# Designing a minibinder against NinB

The target is the recombination protein NinB.

Target sequence: MTDIDLPGEGDTWRTIAQNRYQWPILHAWAKQKQWPINGEMMWITAEDYKDILTAAFEKETNPRIAKGYDGGIVMLGRRTSKYGKKKFAEWIEWLNAATAVTGIKVPASRWQWDEAA

Starting minibinder: YKKMSFKEKIKSVKNFLNEKELKGVSRRELRRAQAAFSLYYLENRLLGKVSSEDVKEAKKIFKQFEKLLKKK

Structure prediction before any mutation:
């Protein structure tokens, strides 16, 4: 694959970075850690973890989360699609740090991390 | 089995941030300490284990982490 086959580079970088760096980590969180929802520990999705962890990254002091009886979650989250490249890089750095201190094991391919360097 | 209360965590983090030995702490280690505190704060906030006074102290700790990370 060459650069000629990469449409919309400005729009595409977020999708590539999210698929290579963000989502593998968030899926590991969803499989390995429960989160307290309205005082109850629950298994939640990778997308729920994105909302929760961006709130922690941005140091949200008034987080709002509710558990629906149908298993749904209402969460005040942050749109990482609004991050520029610099802030997204800081978010990934923070996310890696959070993952390390939590003890979650990310099934990493070396090609994924080599490209992050 | 014992778990550290959020007030005990605040004291522990304040002591860490006030240590002269921070000159030997890497950006990576400082970021890990920041992330650990942010996660612990959010978890305890959602469990209703953080008082209004503890929120004020946590804000000071967050600001201190930001200042230190800017220097690294």
């Amino acid at each position: 694959m060459t650069d000629i086959d990469l449409p919309g580079e400005g729009d595409t970088w977020r999708t590539i970075a999210q698929n290579r760096y963000q989502w593998p980590i968030l899926h590991a969180w969803a499989k390995q850690k429960q989160w307290p929802i309205n005082g109850e520990m629950m298994w939640i999705t990778a997308e729920d973890y994105k909302d929760i962890l961006t709130a922690a990254f941005e140091k949200e002091t008034n987080p709002r989360i509710a558990k629906g009886y149908d298993g749904g979650i209402v969460m005040l989250g942050r749109r990482t699609s609004k991050y520029g490249k610099k802030k997204f890089a800081e978010w990934i750095e923070w996310l890696n740090a959070a993952t390390a201190v939590t003890g979650i094991k990310v099934p990493a391919s070396r090609w994924q991390w080599d490209e992050a360097a | 089995y014992k778990k550290m209360s959020f007030k005990e965590k605040i004291k522990s983090v304040k002591n860490f941030l006030n240590e002269k030995e921070l000159k030997g702490v890497s950006r990576r280690e400082l970021r890990r300490a920041q992330a650990a505190f942010s996660l612990y704060y959010l978890e305890n906030r959602l469990l209703g284990k953080v008082s209004s006074e503890d929120v004020k102290e946590a804000k000071k700790i967050f600001k201190q982490f930001e200042k230190l990370l800017k220097k690294k």

Every structure and binding outcome here comes from computational prediction, not from measurement.

## The face of helix 2

On the binder's helix 2, A35 packs against the target's W94, A97 and A98. What happens to binding if we go with A35->W? It is predicted to get far weaker, and the mutant finds no reliable binding position. Alanine offers only a methyl group, and the likely trouble is that a tryptophan ring cannot fit where the two helices lie so close.

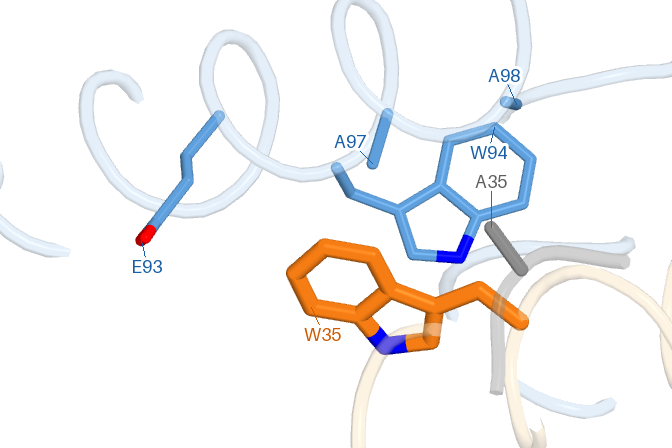
A35->W near the target's E93, W94, A97 and A98, with the old side chain gray, the new one orange and target residues blue. Each close-up shows one of several predicted models, with close polar atoms joined by dashes; some don't hold up in repeat predictions, and the text doesn't count them.

The binder's R32 lies along the target's A97, A100 and V101, while its S38 touches the target's A56. Do R32->Q and S38->F together compromise recognition? Yes, predicted recognition suffers. Q32 no longer reaches A100, and F38 spreads onto the target's K59, E60 and T61. Despite some added packing elsewhere, the binder loses its R31 salt bridge to the target's E93, and its A35 and L39 each lose some packing. The ring may pry the helix from its seat, but neither edit is tested alone.

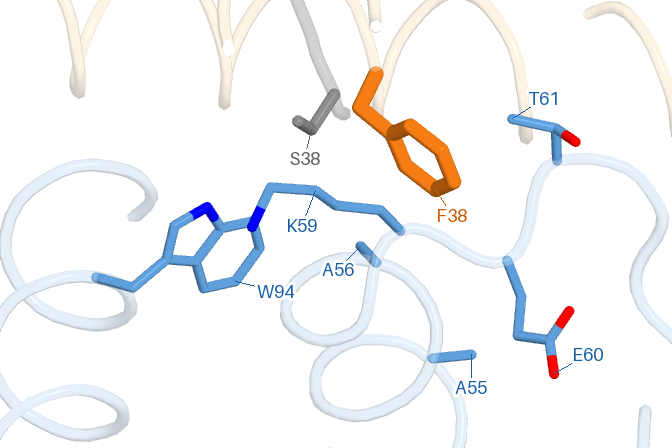
S38->F with the target's A55, A56, K59, E60, T61 and W94.

The binder's E43 rests on the target's W35, and its E66, on helix 3, forms a salt bridge with the target's K59. Does pairing E43->S with E66->K weaken binding? Yes, in the prediction it does. S43 still touches W35, but K66 has no lasting contact. Setting one lysine opposite another could be the cost, as could shortening residue 43.

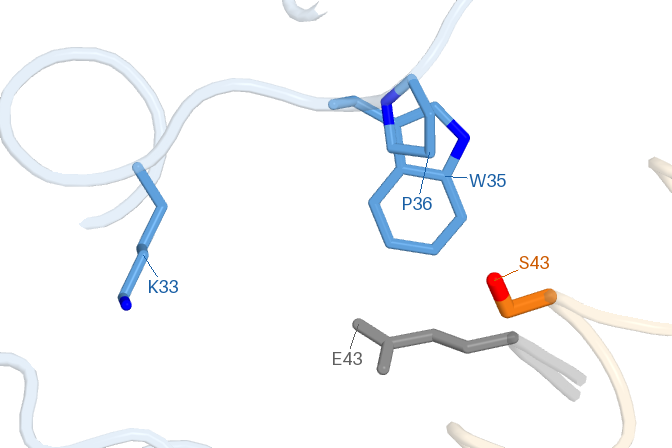
E43->S with the target's K33, W35 and P36.

The binder's L42 nestles among the target's I52, A56 and P63. Would the L42->E mutant bind better or worse than the starting design, still our working design? Far worse, by prediction, with no convincing placement on the target. A carboxylate pressed into this nonpolar patch would probably give up water without finding a compensating partner.

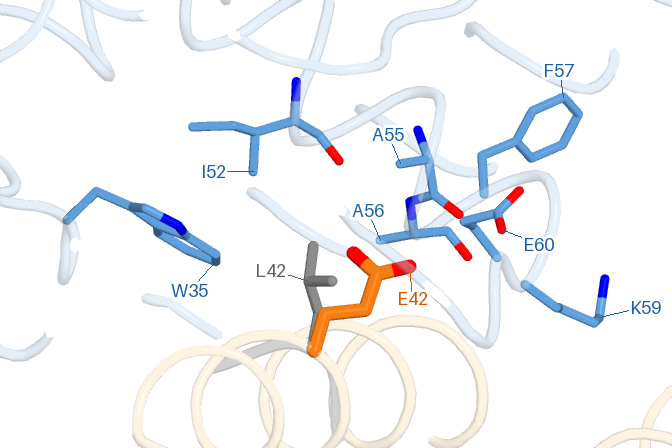
L42->E, overlaid on the earlier pose, with the target's W35, I52, A55, A56, F57, K59 and E60.

## Helix 3 and the contacts around the target's W94

The binder's F62 and E66 both lean on the target's K59, with E66 also pairing with its charge. After F62->M and E66->S, does binding go down? No, it is predicted to stay about level, and the edits are not kept. M62 touches the target's K59 and T61, while S66 only grazes K59. The salt bridge seems dispensable, unless methionine is making up for its loss.

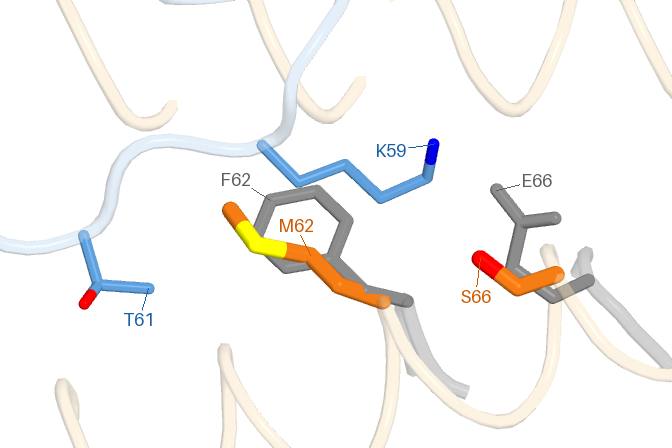
F62->M and E66->S with the target's K59 and T61.

On helix 2, the binder's R31 forms a salt bridge with the target's E93 and lies across W94 and A97. What does R31->D do to binding? Predicted binding falls sharply, and no dependable complex emerges. Aspartate is short and brings a negative charge toward E93, so it plausibly trades good packing for repulsion.

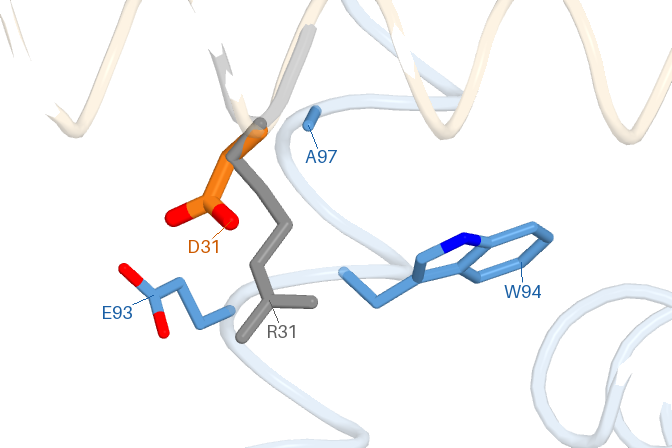
R31->D, overlaid on the earlier pose, with the target's E93, W94 and A97.

The binder's A35 faces the target's W94, A97 and A98, and its L46 touches the target's I65. Does combining A35->Y with L46->V compromise recognition? Yes, severely in the prediction, which cannot settle on a bound arrangement. Tyrosine probably crowds the site as tryptophan did, though the shorter valine may contribute too.

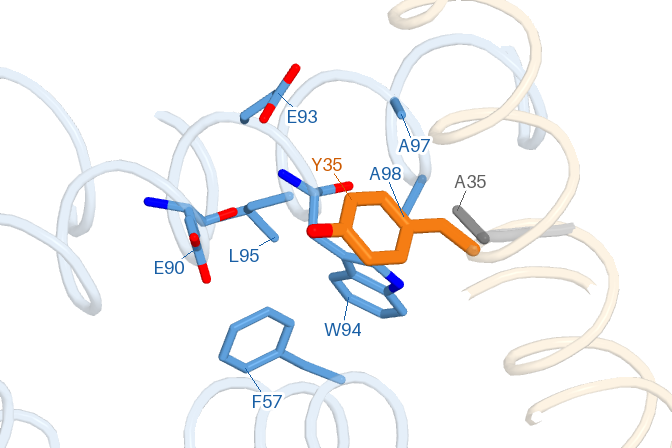
A35->Y, overlaid on the earlier pose, with the target's F57, E90, E93, W94, L95, A97 and A98.

The binder has a K59 of its own, on helix 3, which touches the target's T61. Does K59->E weaken binding? No, predicted binding looks essentially unaffected, and the working design stays as it is. The glutamate makes no persistent contact, suggesting that the lysine contributes little.

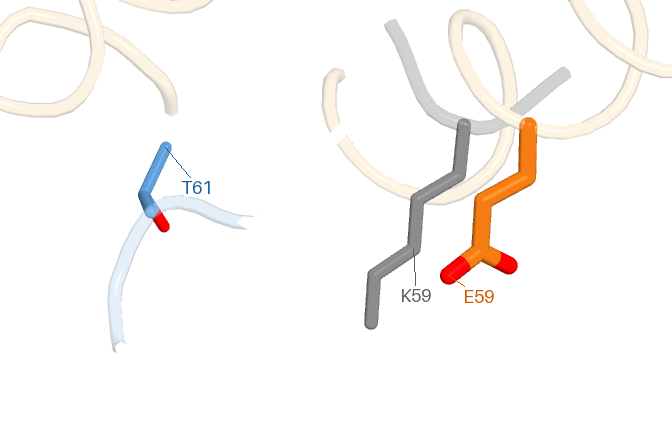
The binder's K59->E with the target's T61.

Consider again the binder's R31, paired with the target's E93 and packed on W94 and A97. Would the R31->L mutant bind better or worse than the working design? Better, by prediction, and it becomes the working design. L31 packs on all of those residues without a salt bridge. The binder's Q34 gains a hydrogen bond to the target's W94 and its F62 reaches T61, while its E66 loses the bridge to the target's K59. Nonpolar cover for W94 and A97 apparently matters more here than charge pairing, which also fits the result with aspartate.

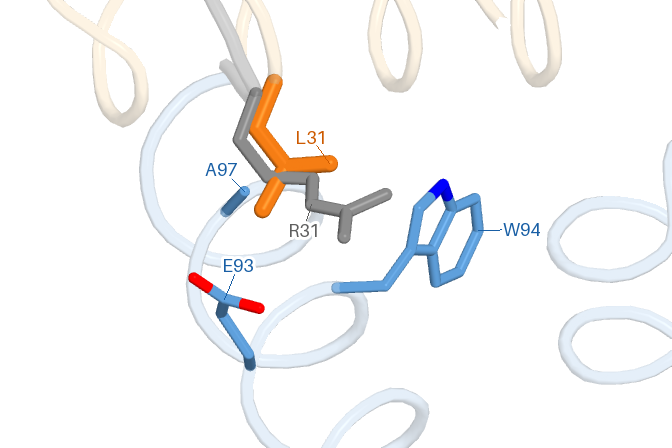
R31->L with the target's E93, W94 and A97.

## The middle of helix 2

In this working design, the binder's L42 touches the target's W35, A56 and P63. After L42->I, does binding go down? No, it is predicted to go up, and the edit is carried forward. I42 settles on the target's A55 and A56, and the binder's L46 reaches the target's M75. Meanwhile the binder's Y41 loses its hold on the target's T61, and its R45 loses a hydrogen bond to N62. Isoleucine stays nonpolar, unlike glutamate, and its branching may fit better, though this mixed exchange of contacts does not clearly explain the gain.

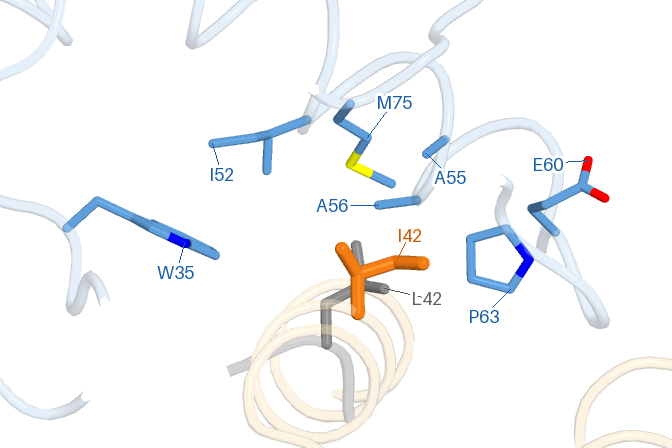
L42->I with the target's W35, I52, A55, A56, E60, P63 and M75.

The binder's A35 still sits against the target's W94, A97 and A98. What happens if we go with A35->R? Binding is predicted to become much weaker, with no trustworthy docked structure. Arginine is flexible, but it is also long and charged, and this tight nonpolar spot probably accommodates neither property.

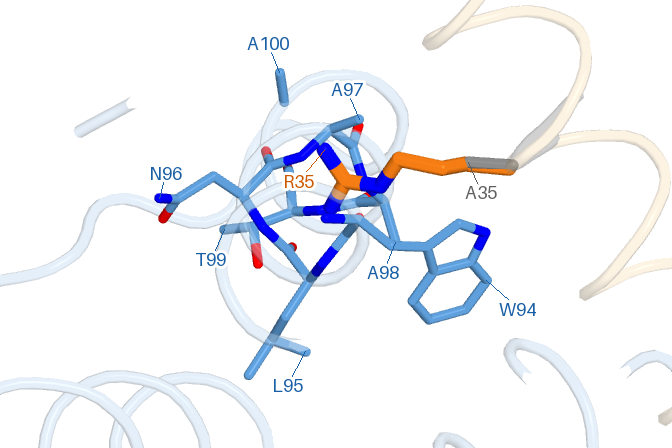
A35->R, overlaid on the earlier pose, with the target's W94, L95, N96, A97, A98, T99 and A100.

Take that same A35, on the target's W94, A97 and A98, along with the binder's F62, on the target's K59. Do A35->G and F62->L compromise recognition? Yes, predicted recognition is badly compromised. L62 keeps its contact, but G35 hardly meets W94, and the binder's L31, R32 and L39 all lose some packing. New contacts from its Q34 and Y41 do not compensate. Removing the methyl group may leave a gap and loosen the helix, though the two edits cannot be separated.

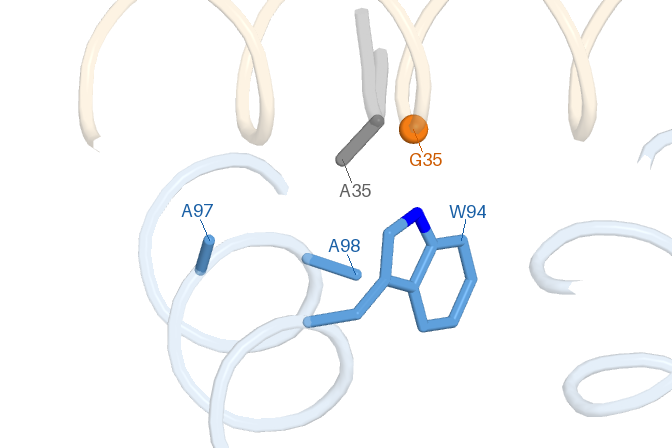
A35->G with the target's W94, A97 and A98.

The binder's R32 stretches over the target's A97, A100 and V101. Does R32->Y weaken binding? Yes, greatly, according to the prediction. The binder shifts position, Y32 finds no stable partner, and the binder's L31 comes off the target's W94. The loss seems tied to that overall movement, but the contacts do not explain why tyrosine would cause it.

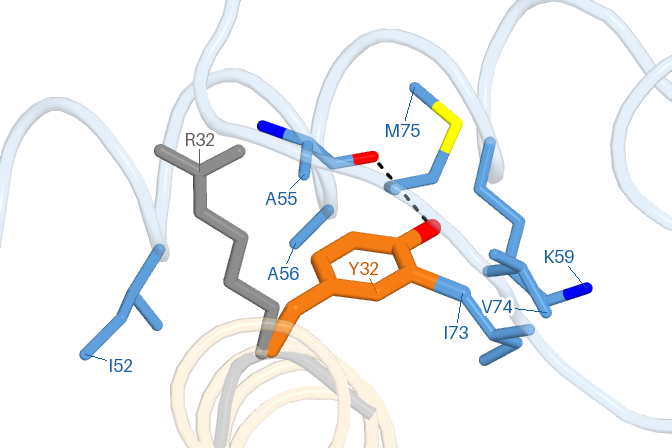
R32->Y, with the earlier binder overlaid on the new pose, and the target's I52, A55, A56, K59, I73, V74 and M75.

## The target's loop around T61 and the length of helix 2

At this point the binder's Y41 just brushes the target's E60 and T61, and its E66 has no steady partner. Would a mutant with Y41->F and E66->D bind better or worse than the working design? Better, by prediction, and both edits are kept. F41 packs on the target's T61, as does the binder's V55, and D66 forms a salt bridge with the target's K59. Dropping the hydroxyl may let the ring sit closer, and the shorter acid may be better placed. Either could account for the gain.

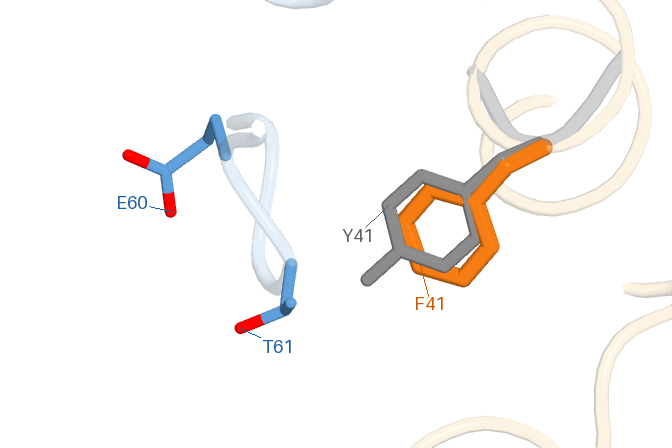
Y41->F with the target's E60 and T61.

Toward opposite ends of helix 2, the binder's R27 pairs with the target's E93, and its E43 lies on the target's W35 and P36. After R27->E and E43->V, does binding go down? Yes, predicted binding drops steeply, leaving no credible bound pose. Reversing the charge facing E93 probably creates repulsion, and valine is less suited to a helix and has less reach than glutamate. How the blame divides is unknown.

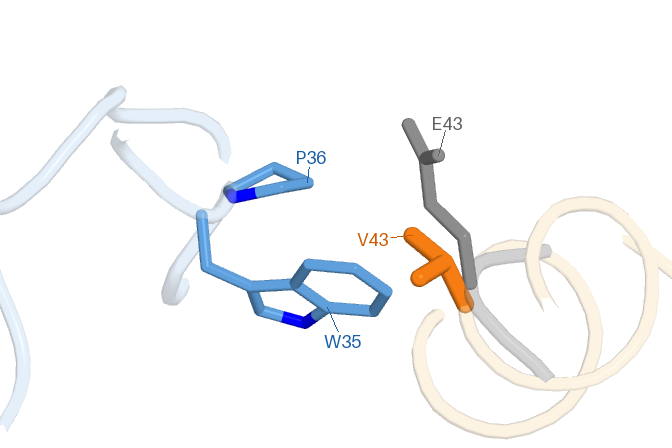
E43->V, overlaid on the earlier pose, with the target's W35 and P36.

With F41 and D66 in place, the binder's R32 still covers the target's A97, A100 and V101. What happens if we go with R32->Y now? Nothing much: predicted binding is roughly unchanged, and arginine stays. This time Y32 covers the same target residues as arginine. The updated design may hold its position more firmly, or the earlier shift may reflect uncertainty in the prediction. Either way, tyrosine is not inherently excluded here.

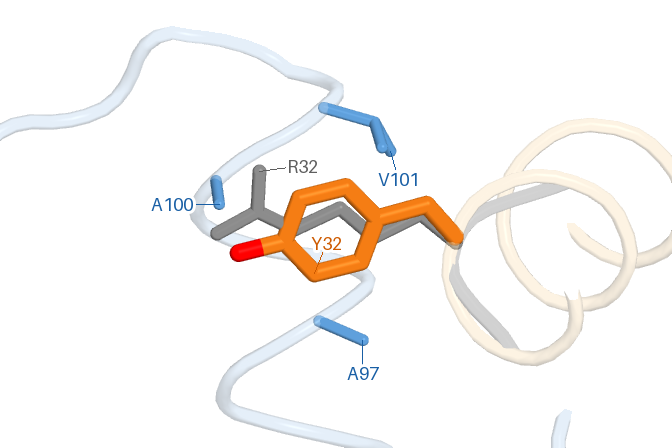
R32->Y with the target's A97, A100 and V101.

The binder's A35 remains tucked against the target's W94, A97 and A98. Does A35->P compromise recognition? Yes, predicted recognition is poorer. P35 keeps those contacts, but the binder's L31 loses the target's W94 and A97, and its R32 also loses A97. Proline appears small enough to fit, yet it lacks the backbone NH that a helix needs and likely distorts the preceding turn.

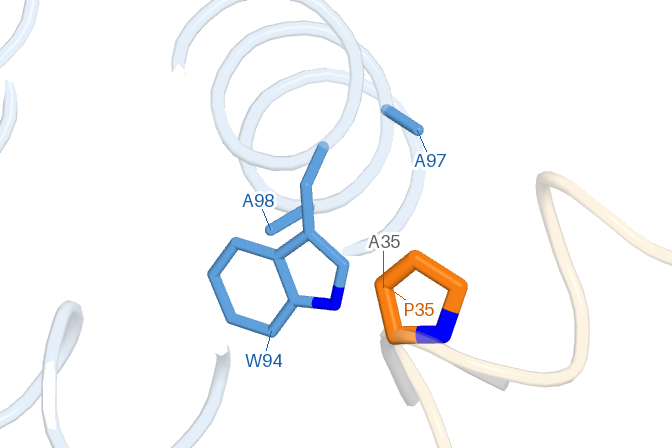
A35->P with the target's W94, A97 and A98.

The binder's R45 hydrogen-bonds to the target's T61 backbone and to N62, and packs on P63. Does R45->V weaken binding? Yes, it is predicted to. V45 retains P63 but cannot make the hydrogen bonds, and a new contact between the binder's L46 and the target's I52 does not offset the change. This loop seems to favor a long side chain with a polar tip.

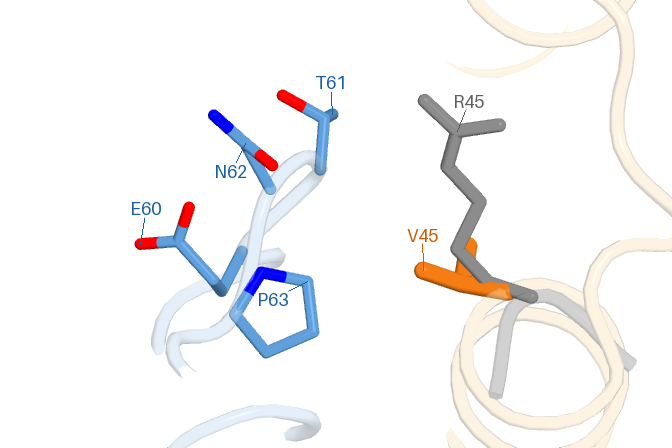
R45->V with the target's E60, T61, N62 and P63.

## What NinB wants from a binder

The best design carries R31->L, L42->I, Y41->F and E66->D. It is predicted to bind far better than the start, with a confidently modelled interface.

Final sequence: YKKMSFKEKIKSVKNFLNEKELKGVSRRELLRAQAAFSLYFIENRLLGKVSSEDVKEAKKIFKQFDKLLKKK

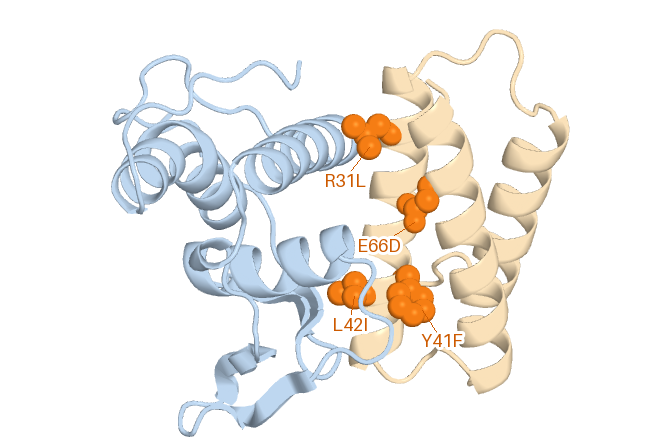
The whole final complex, with the target pale blue, the binder pale orange and side chains that differ from the start as orange spheres.

The predictions favor an intact helix 2 lying close against the target's W94, A97 and A98. Binder position 35 wants alanine, which is small, nonpolar and comfortable in a helix. Beside it, position 31 does better with leucine than with a salt-bridging arginine, while L39 adds packing and Q34 hydrogen-bonds to the target's W94. Position 32 covers the target's A97, A100 and V101, where arginine serves more consistently than tyrosine.

Further along, the predictions favor a nonpolar residue at binder position 42, with isoleucine the best tried, and arginine at 45 to hydrogen-bond with the target's loop. F41 and D66 help as a pair. The binder's R27, S38 and E43 are worth retaining, although they were changed only alongside other edits. Helix 3 looks more forgiving, accepting substitutions at 59, 62 and 66.

The changes to avoid, by these predictions, are bulk or proline at binder position 35 and probably glycine too, an acid at 31 or 42 and probably at 27, and a short nonpolar replacement for R45.